The target was anhydro-N-acetylmuramic acid kinase, a cell-wall recycling enzyme, from a member of the Terrabacteria group.

Target sequence: MELITARTRMRPLEEGDLPGLREILQDPVAMTAYEHAFTEEEVQAWYRNQLRRYREEDGLGLLAVLDRKNGAFLGQAGLTWQSVEADRVLEIGYLFCRRHWHKGYATEAARALRAYAFETLGAGAVYSIIRDSNLASQAVARRNGMAPVRRFIKHYYNTDMPHDAWRITREEFEALPEAEK

Its site combined a helix bearing tryptophan, alanine and several charged residues with neighbouring strands and aromatic-rich loops. The starting design was a helical minibinder of 74 residues.

Starting sequence: MDKEAVRKAKKALKVLEQKAEKYKGNGKVSSFFSKPAKALRKLLDSGNFTEDDLLKAFSENNLDDKFMVSLLSQ

Co-folded model of the target and the binder:
Amino acid sequence: MELITARTRMRPLEEGDLPGLREILQDPVAMTAYEHAFTEEEVQAWYRNQLRRYREEDGLGLLAVLDRKNGAFLGQAGLTWQSVEADRVLEIGYLFCRRHWHKGYATEAARALRAYAFETLGAGAVYSIIRDSNLASQAVARRNGMAPVRRFIKHYYNTDMPHDAWRITREEFEALPEAEK
Amino acid sequence: MDKEAVRKAKKALKVLEQKAEKYKGNGKVSSFFSKPAKALRKLLDSGNFTEDDLLKAFSENNLDDKFMVSLLSQ
């Protein structure tokens, strides 16, 4: 899967992206919505799971988000299958390098992935599963036309965290102003 | 045979079974842990699997990426 936006190119992660992944995953500020910043072993496991998804989950997975002009690694974003309790849902996920925050990249990537989900994959709905304390990610979901539809507890290794399932349906997407598509 | 995959599967199974028992009075929470535990036991009984097979079993049994990463890093 490869997507092009106004300022970015999104492509499958490669081994050369590992320094950029470490910049995000090993940054405790960027990882406040997760239990902790990642060890090197955890970074490698995260990367391997995306490679598995590309192979086994119809090319889904988190993509490298690159500056379209100079190739700089900005972050990761993608479509993945996730669970809301017993229900399997298609999720838009996004994590960006802290030095690239507040420049609209997450919203730009999320909107492109939303369009791909509805127009190419034929999805009926798409979600973002966001910890209740993660206001920045909630703002991106809201700009992506989503609303919270279900609160649930997500079980992590050492802790349980309240999350909201944010959703936009295909009908809601089709009703959006063209400038927001 | 992938000896590292077996080691990780055994560690993950132990953690999942302990959590399922811890939450025995709440069937929804207990089953969140016992379902992937059953899948891991099946893989261990097969005697022939890779780390990719572990990731697949976790994903198919509703474990989140972060939880899977933590289990595989033990």

All structures and outcomes were model predictions, and experiments might show otherwise. Each step made one or two substitutions in the baseline, the best binder up to that point, and only improvements were carried forward.

## Step 1: Asp65→Phe

Asp65→Phe was predicted to be damaging. The aspartate had lain against target Trp46, hydrogen-bonded to Asn49 and formed a salt bridge with Arg53. Phenylalanine can supply neither polar interaction, which may explain why the variant could not be placed reliably.

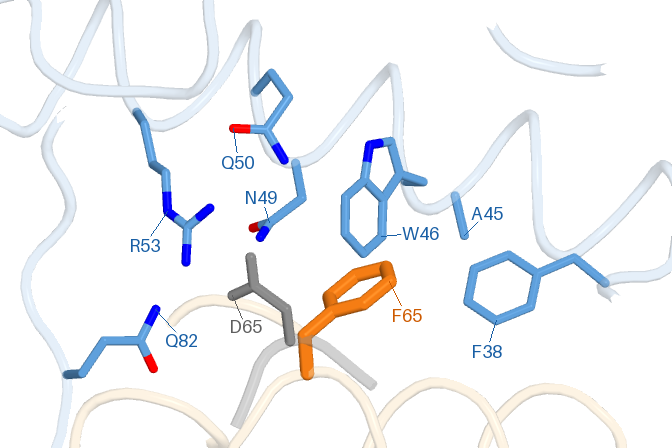
Asp65→Phe, with the old side chain gray, the new one orange and target residues, including Trp46, Asn49 and Arg53, blue. Each close-up shows one of several predicted models, with close polar atoms joined by dashes; the text follows the consensus of the predictions, so the two can differ.

## Step 2: Asp64→Trp

Asp64→Trp was predicted to be tolerated, without advantage, and the baseline stood. The salt bridge to target Lys154 disappeared, and the binder adopted another pose with the tryptophan against target His102. The result therefore said little about tryptophan at the original site.

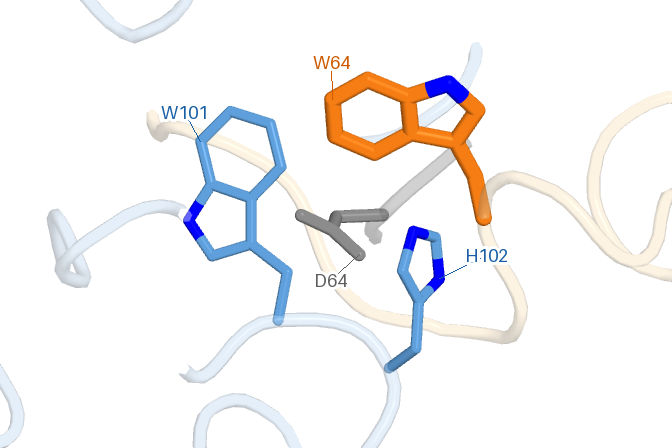
Asp64→Trp near target Trp101 and His102, with the old binder overlaid on the new pose.

## Step 3: Lys19→Tyr

Lys19→Tyr gave a poorer predicted binder. Lysine had rested on target Tyr157 and hydrogen-bonded to its backbone, a combination that a rigid ring may be unable to reproduce. The variant's position was uncertain.

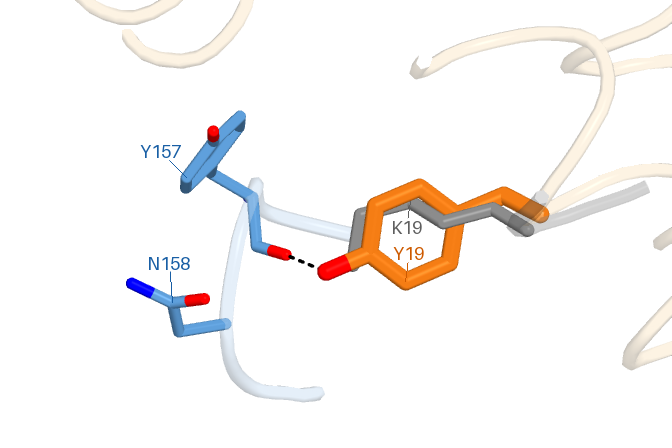
Lys19→Tyr beside target Tyr157 and Asn158.

## Step 4: Ser59→Arg

The calculation disfavored Ser59→Arg. Serine had hydrogen-bonded to target Glu57 and, through its backbone, to Arg88. No dependable pose emerged, perhaps because a long cationic side chain was hard to accommodate near target Arg52 and Arg88.

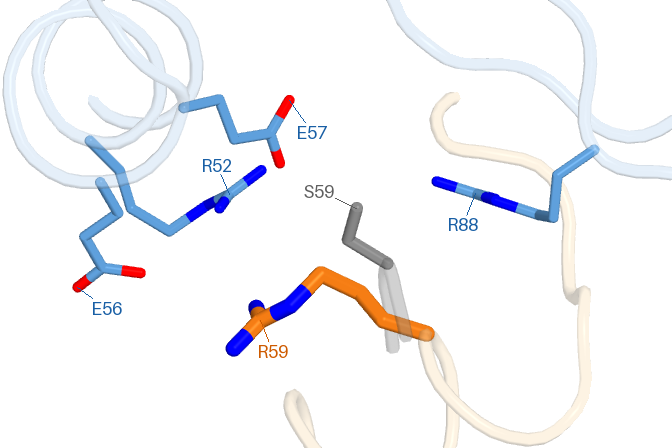
Ser59→Arg among target Arg52, Glu56, Glu57 and Arg88.

## Step 5: Phe32→Glu and Val69→Tyr

With Phe32→Glu and Val69→Tyr, the modelled interface improved, giving a new baseline. Binder Glu32 largely gave up the phenylalanine's contact with target His155. The tyrosine retained target Phe38, Ala45 and Trp46 as partners, exchanged Glu42 for Tyr34 and hydrogen-bonded to Asn49. Binder Tyr23 also came against target His155. Neither substitution could be credited alone.

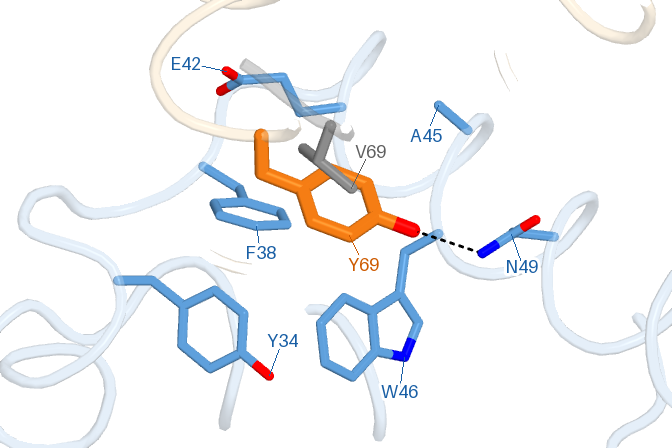
Val69→Tyr with target Tyr34, Phe38, Trp46 and Asn49.

## Step 6: Tyr69→Gly

Tyr69→Gly made the modelled interaction much weaker. Glycine left no side chain to cover target Tyr34, Phe38, Ala45 and Trp46, and may also have destabilized the binder's fourth helix. The model found no convincing arrangement.

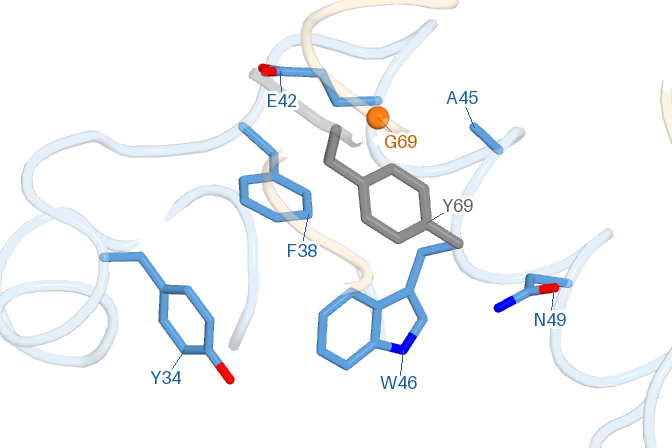
Tyr69→Gly facing target Phe38, Ala45 and Trp46.

## Step 7: Val29→Asn and Asp64→Glu

Together, Val29→Asn and Asp64→Glu produced a poorer predicted binder. The valine had touched target His155, and the aspartate had paired with Lys154. In a changed pose, the asparagine met target Val29 and Arg98, and the glutamate met Ala136. Although charge was conserved, either substitution could have been responsible.

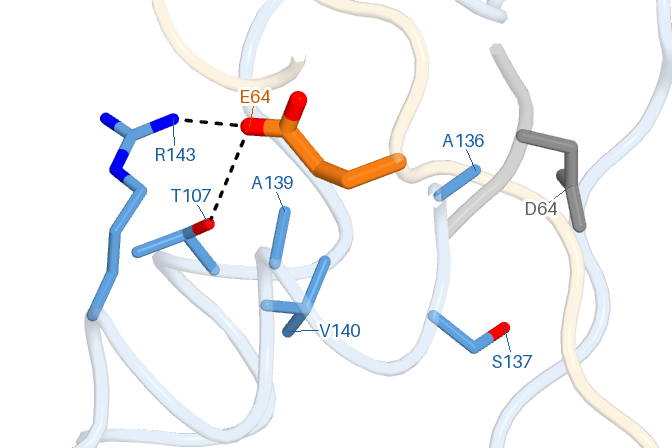
Asp64→Glu near target Ala136, with the old binder overlaid on the new pose.

## Step 8: Leu55→Phe

Leu55→Phe was predicted to be advantageous and entered the baseline. Whereas leucine had contacted only target Ala45, phenylalanine also reached Asn49 and Arg52, its broad ring plausibly covering successive helical turns more fully. Nearby, binder Asp52 switched its salt bridge from target Arg48 to Arg55.

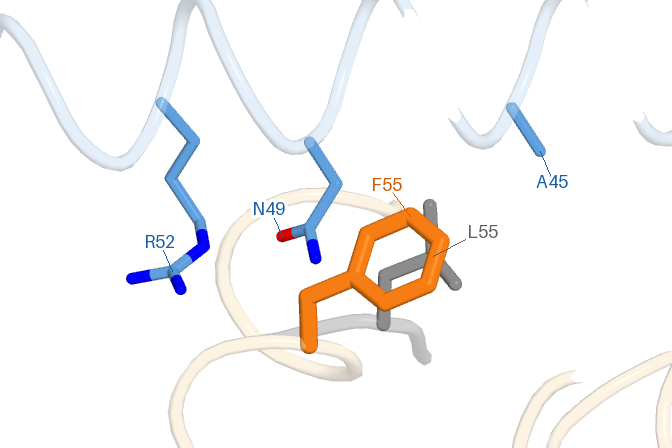
Leu55→Phe alongside target Ala45, Asn49 and Arg52.

## Step 9: Glu32→Pro and Glu51→Arg

After Glu32→Pro and Glu51→Arg, the modelled interface deteriorated sharply. The charge reversal removed a salt bridge to target Arg48 and supplied no stable replacement. Proline, like the glutamate before it, only grazed target His155, but may have distorted the binder's second helix. The two effects could not be separated.

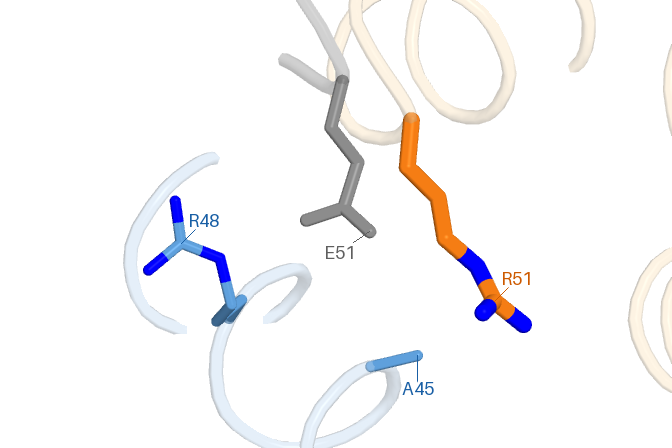
Glu51→Arg near target Ala45 and Arg48.

## Step 10: Tyr69→Val

Tyr69→Val, a return to the starting residue, strengthened the modelled interaction and was retained. Valine gave up target Tyr34 and the hydrogen bond to Asn49 but nestled among Phe38, Glu42, Ala45 and Trp46. Binder Asp65 and Lys66 also gained contact with target Trp46, suggesting that their helix sat more snugly. This hinted that Phe32→Glu had driven the gain in step 5, although the background had since changed.

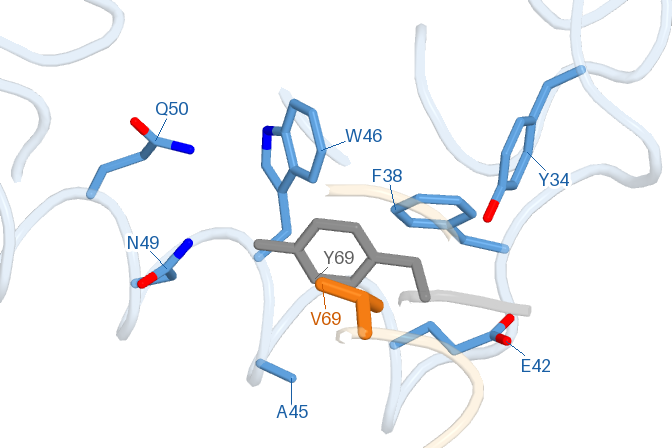
Tyr69→Val among target Phe38, Glu42, Ala45 and Trp46.

## Step 11: Phe55→Tyr and Val69→Arg

The pair Phe55→Tyr and Val69→Arg was strongly disfavored by the calculation, and no reliable pose remained. Placing a charge against target Phe38 and Trp46 may have been costly, but the added hydroxyl at binder position 55 could also have contributed.

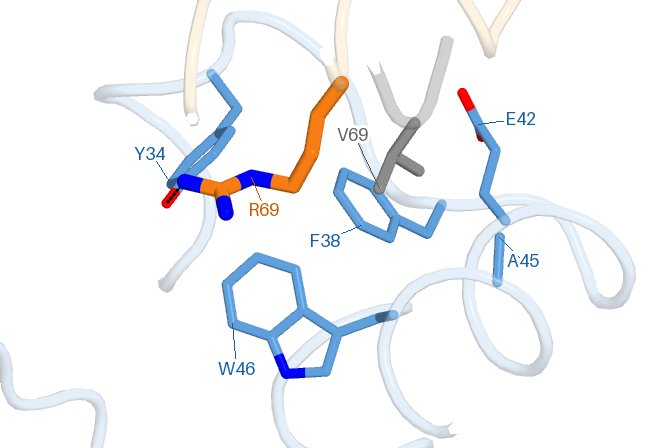
Val69→Arg with target Phe38, Glu42 and Trp46.

## Step 12: Lys56→Gln

Lys56→Gln left the modelled interaction about as strong as before and was not kept. Lysine had only brushed target Arg52 and Glu56, while glutamine hydrogen-bonded to Arg52. Such a bond may gain little when it merely replaces bonds to water.

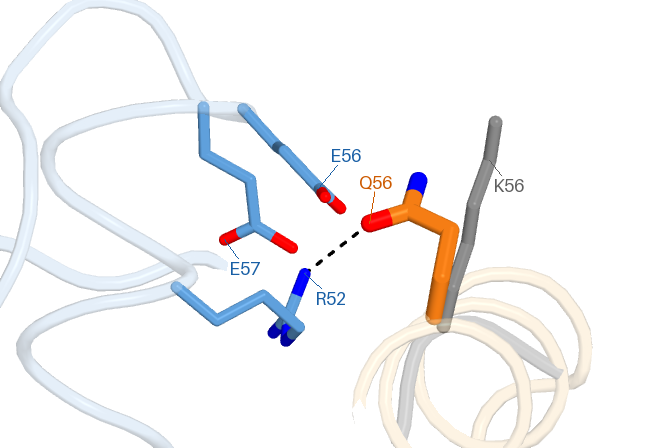
Lys56→Gln beside target Arg52, Glu56 and Glu57.

## Step 13: Val69→Leu

Val69→Leu yielded a far poorer predicted binder. Leucine still touched target Phe38, Ala45 and Trp46, but not Glu42. Binder Asp65 and Lys66 lost contact with target Trp46, and binder Ser70 lost its hydrogen bond to target Glu42. Since the larger tyrosine had been accommodated, shape seemed a likelier cause than size alone.

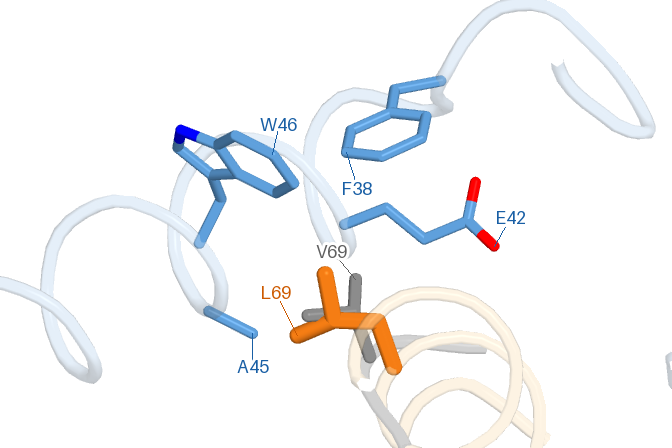
Val69→Leu facing target Phe38, Glu42, Ala45 and Trp46.

## Step 14: Asp65→Tyr

Asp65→Tyr was predicted to be severely damaging. In this baseline, aspartate had contacted target Trp46, paired with Arg53 and hydrogen-bonded to Gln82. As in step 1, an aromatic replacement left the pose unresolved, consistent with a need for a small acidic residue.

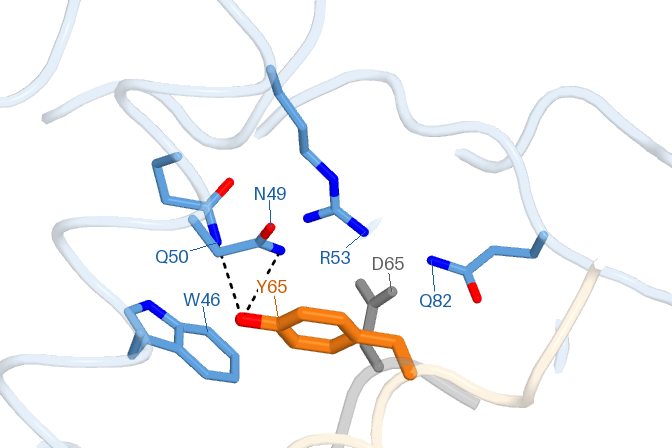
Asp65→Tyr near target Trp46, Arg53 and Gln82.

## Step 15: Asp65→Phe and Phe67→Tyr

Combining Asp65→Phe with Phe67→Tyr greatly weakened the modelled interaction, leaving no trustworthy placement. Loss of the salt bridge to target Arg53 was again a plausible cause. The effect of altering binder Phe67, which had lain against target Tyr156 and Tyr157, was not isolated.

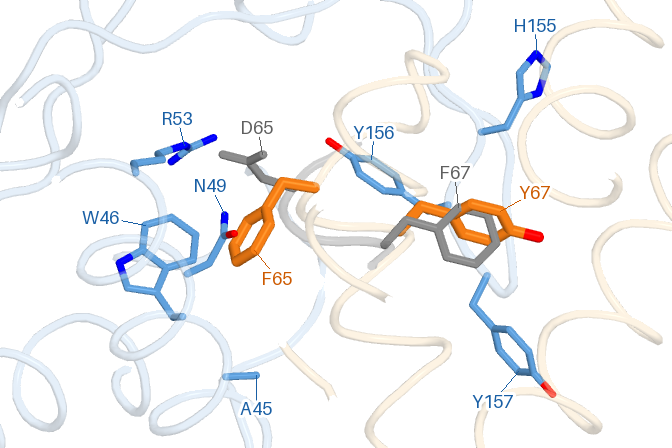
Asp65→Phe and Phe67→Tyr with target Trp46, Arg53, Tyr156 and Tyr157.

## Step 16: Met68→Ser

With Met68→Ser, the modelled interface deteriorated markedly. The binder shifted, bringing serine against target Tyr94. Methionine had scarcely reached target Asn49, so its contacts did not explain the loss; it may instead have supported the binder's own fold.

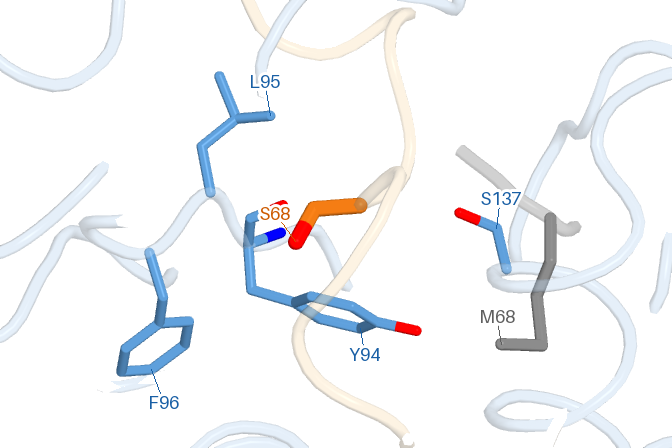
Met68→Ser near target Tyr94, with the old binder overlaid on the new pose.

## Step 17: Val69→Asn

The calculation heavily disfavored Val69→Asn. In a different pose, asparagine made only glancing contacts with target Tyr34, Tyr94, Asn134 and Ser137. Its polar amide was presumably ill suited to the nonpolar surface that valine had covered.

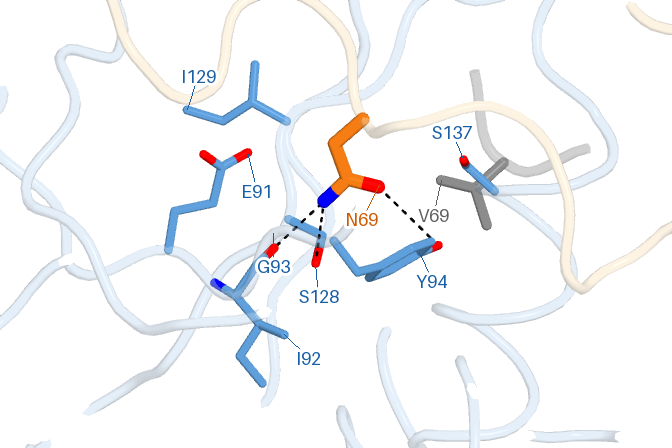
Val69→Asn near target Tyr94 and Ser137, with the old binder overlaid on the new pose.

## Step 18: Lys66→Leu

Lys66→Leu gave a much poorer predicted binder. Lysine had stretched along target Tyr34, Phe38 and Trp46, whereas leucine met Trp101 and Ala136 in another pose. A long, flexible cation probably suited the original aromatic cluster better than a shorter, branched side chain.

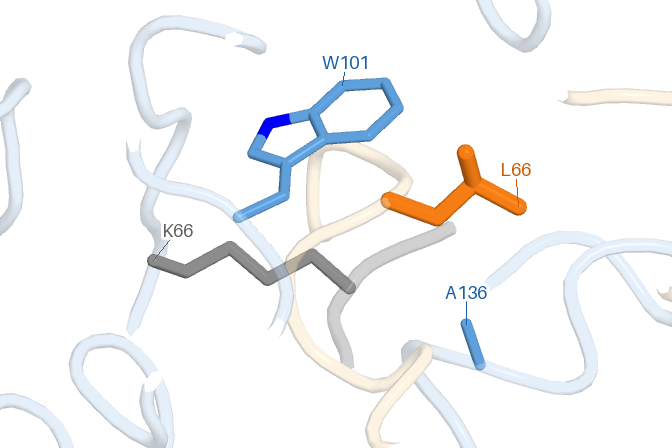
Lys66→Leu near target Trp101 and Ala136, with the old binder overlaid on the new pose.

## The resulting design

The best design came from step 10. It differed from the start only by Phe32→Glu and Leu55→Phe, yet was a far better predicted binder, with a confidently modelled interface.

Final sequence: MDKEAVRKAKKALKVLEQKAEKYKGNGKVSSEFSKPAKALRKLLDSGNFTEDDLFKAFSENNLDDKFMVSLLSQ

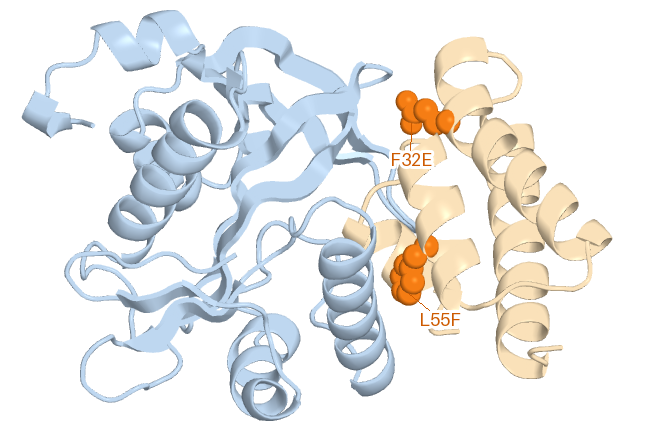
The final complex, with the target pale blue, the binder pale orange and binder Glu32 and Phe55 as orange spheres.

The predictions favored an interface centred on the binder's fourth helix: a small acidic residue at 65 for target Arg53 and Gln82, lysine at 66 along the aromatic cluster, and compact valine at 69 against target Phe38, Ala45 and Trp46. On the third helix, they favored phenylalanine at 55, serine at 59 and, less certainly, glutamate at 51 opposite target Arg48. Binder Lys19 and Phe67 engaged the target's Tyr156–Tyr157 loop, while position 56 tolerated glutamine and any benefit of binder Glu32 remained unexplained by direct contacts.

The calculations argued against aromatic residues at binder position 65, tyrosine at 19, arginine at 59, leucine at 66, serine at 68, and glycine, leucine or asparagine at 69. Added bulk was favored where it extended packing along the target helix, whereas the centre of the site appeared to require a close match in both shape and charge.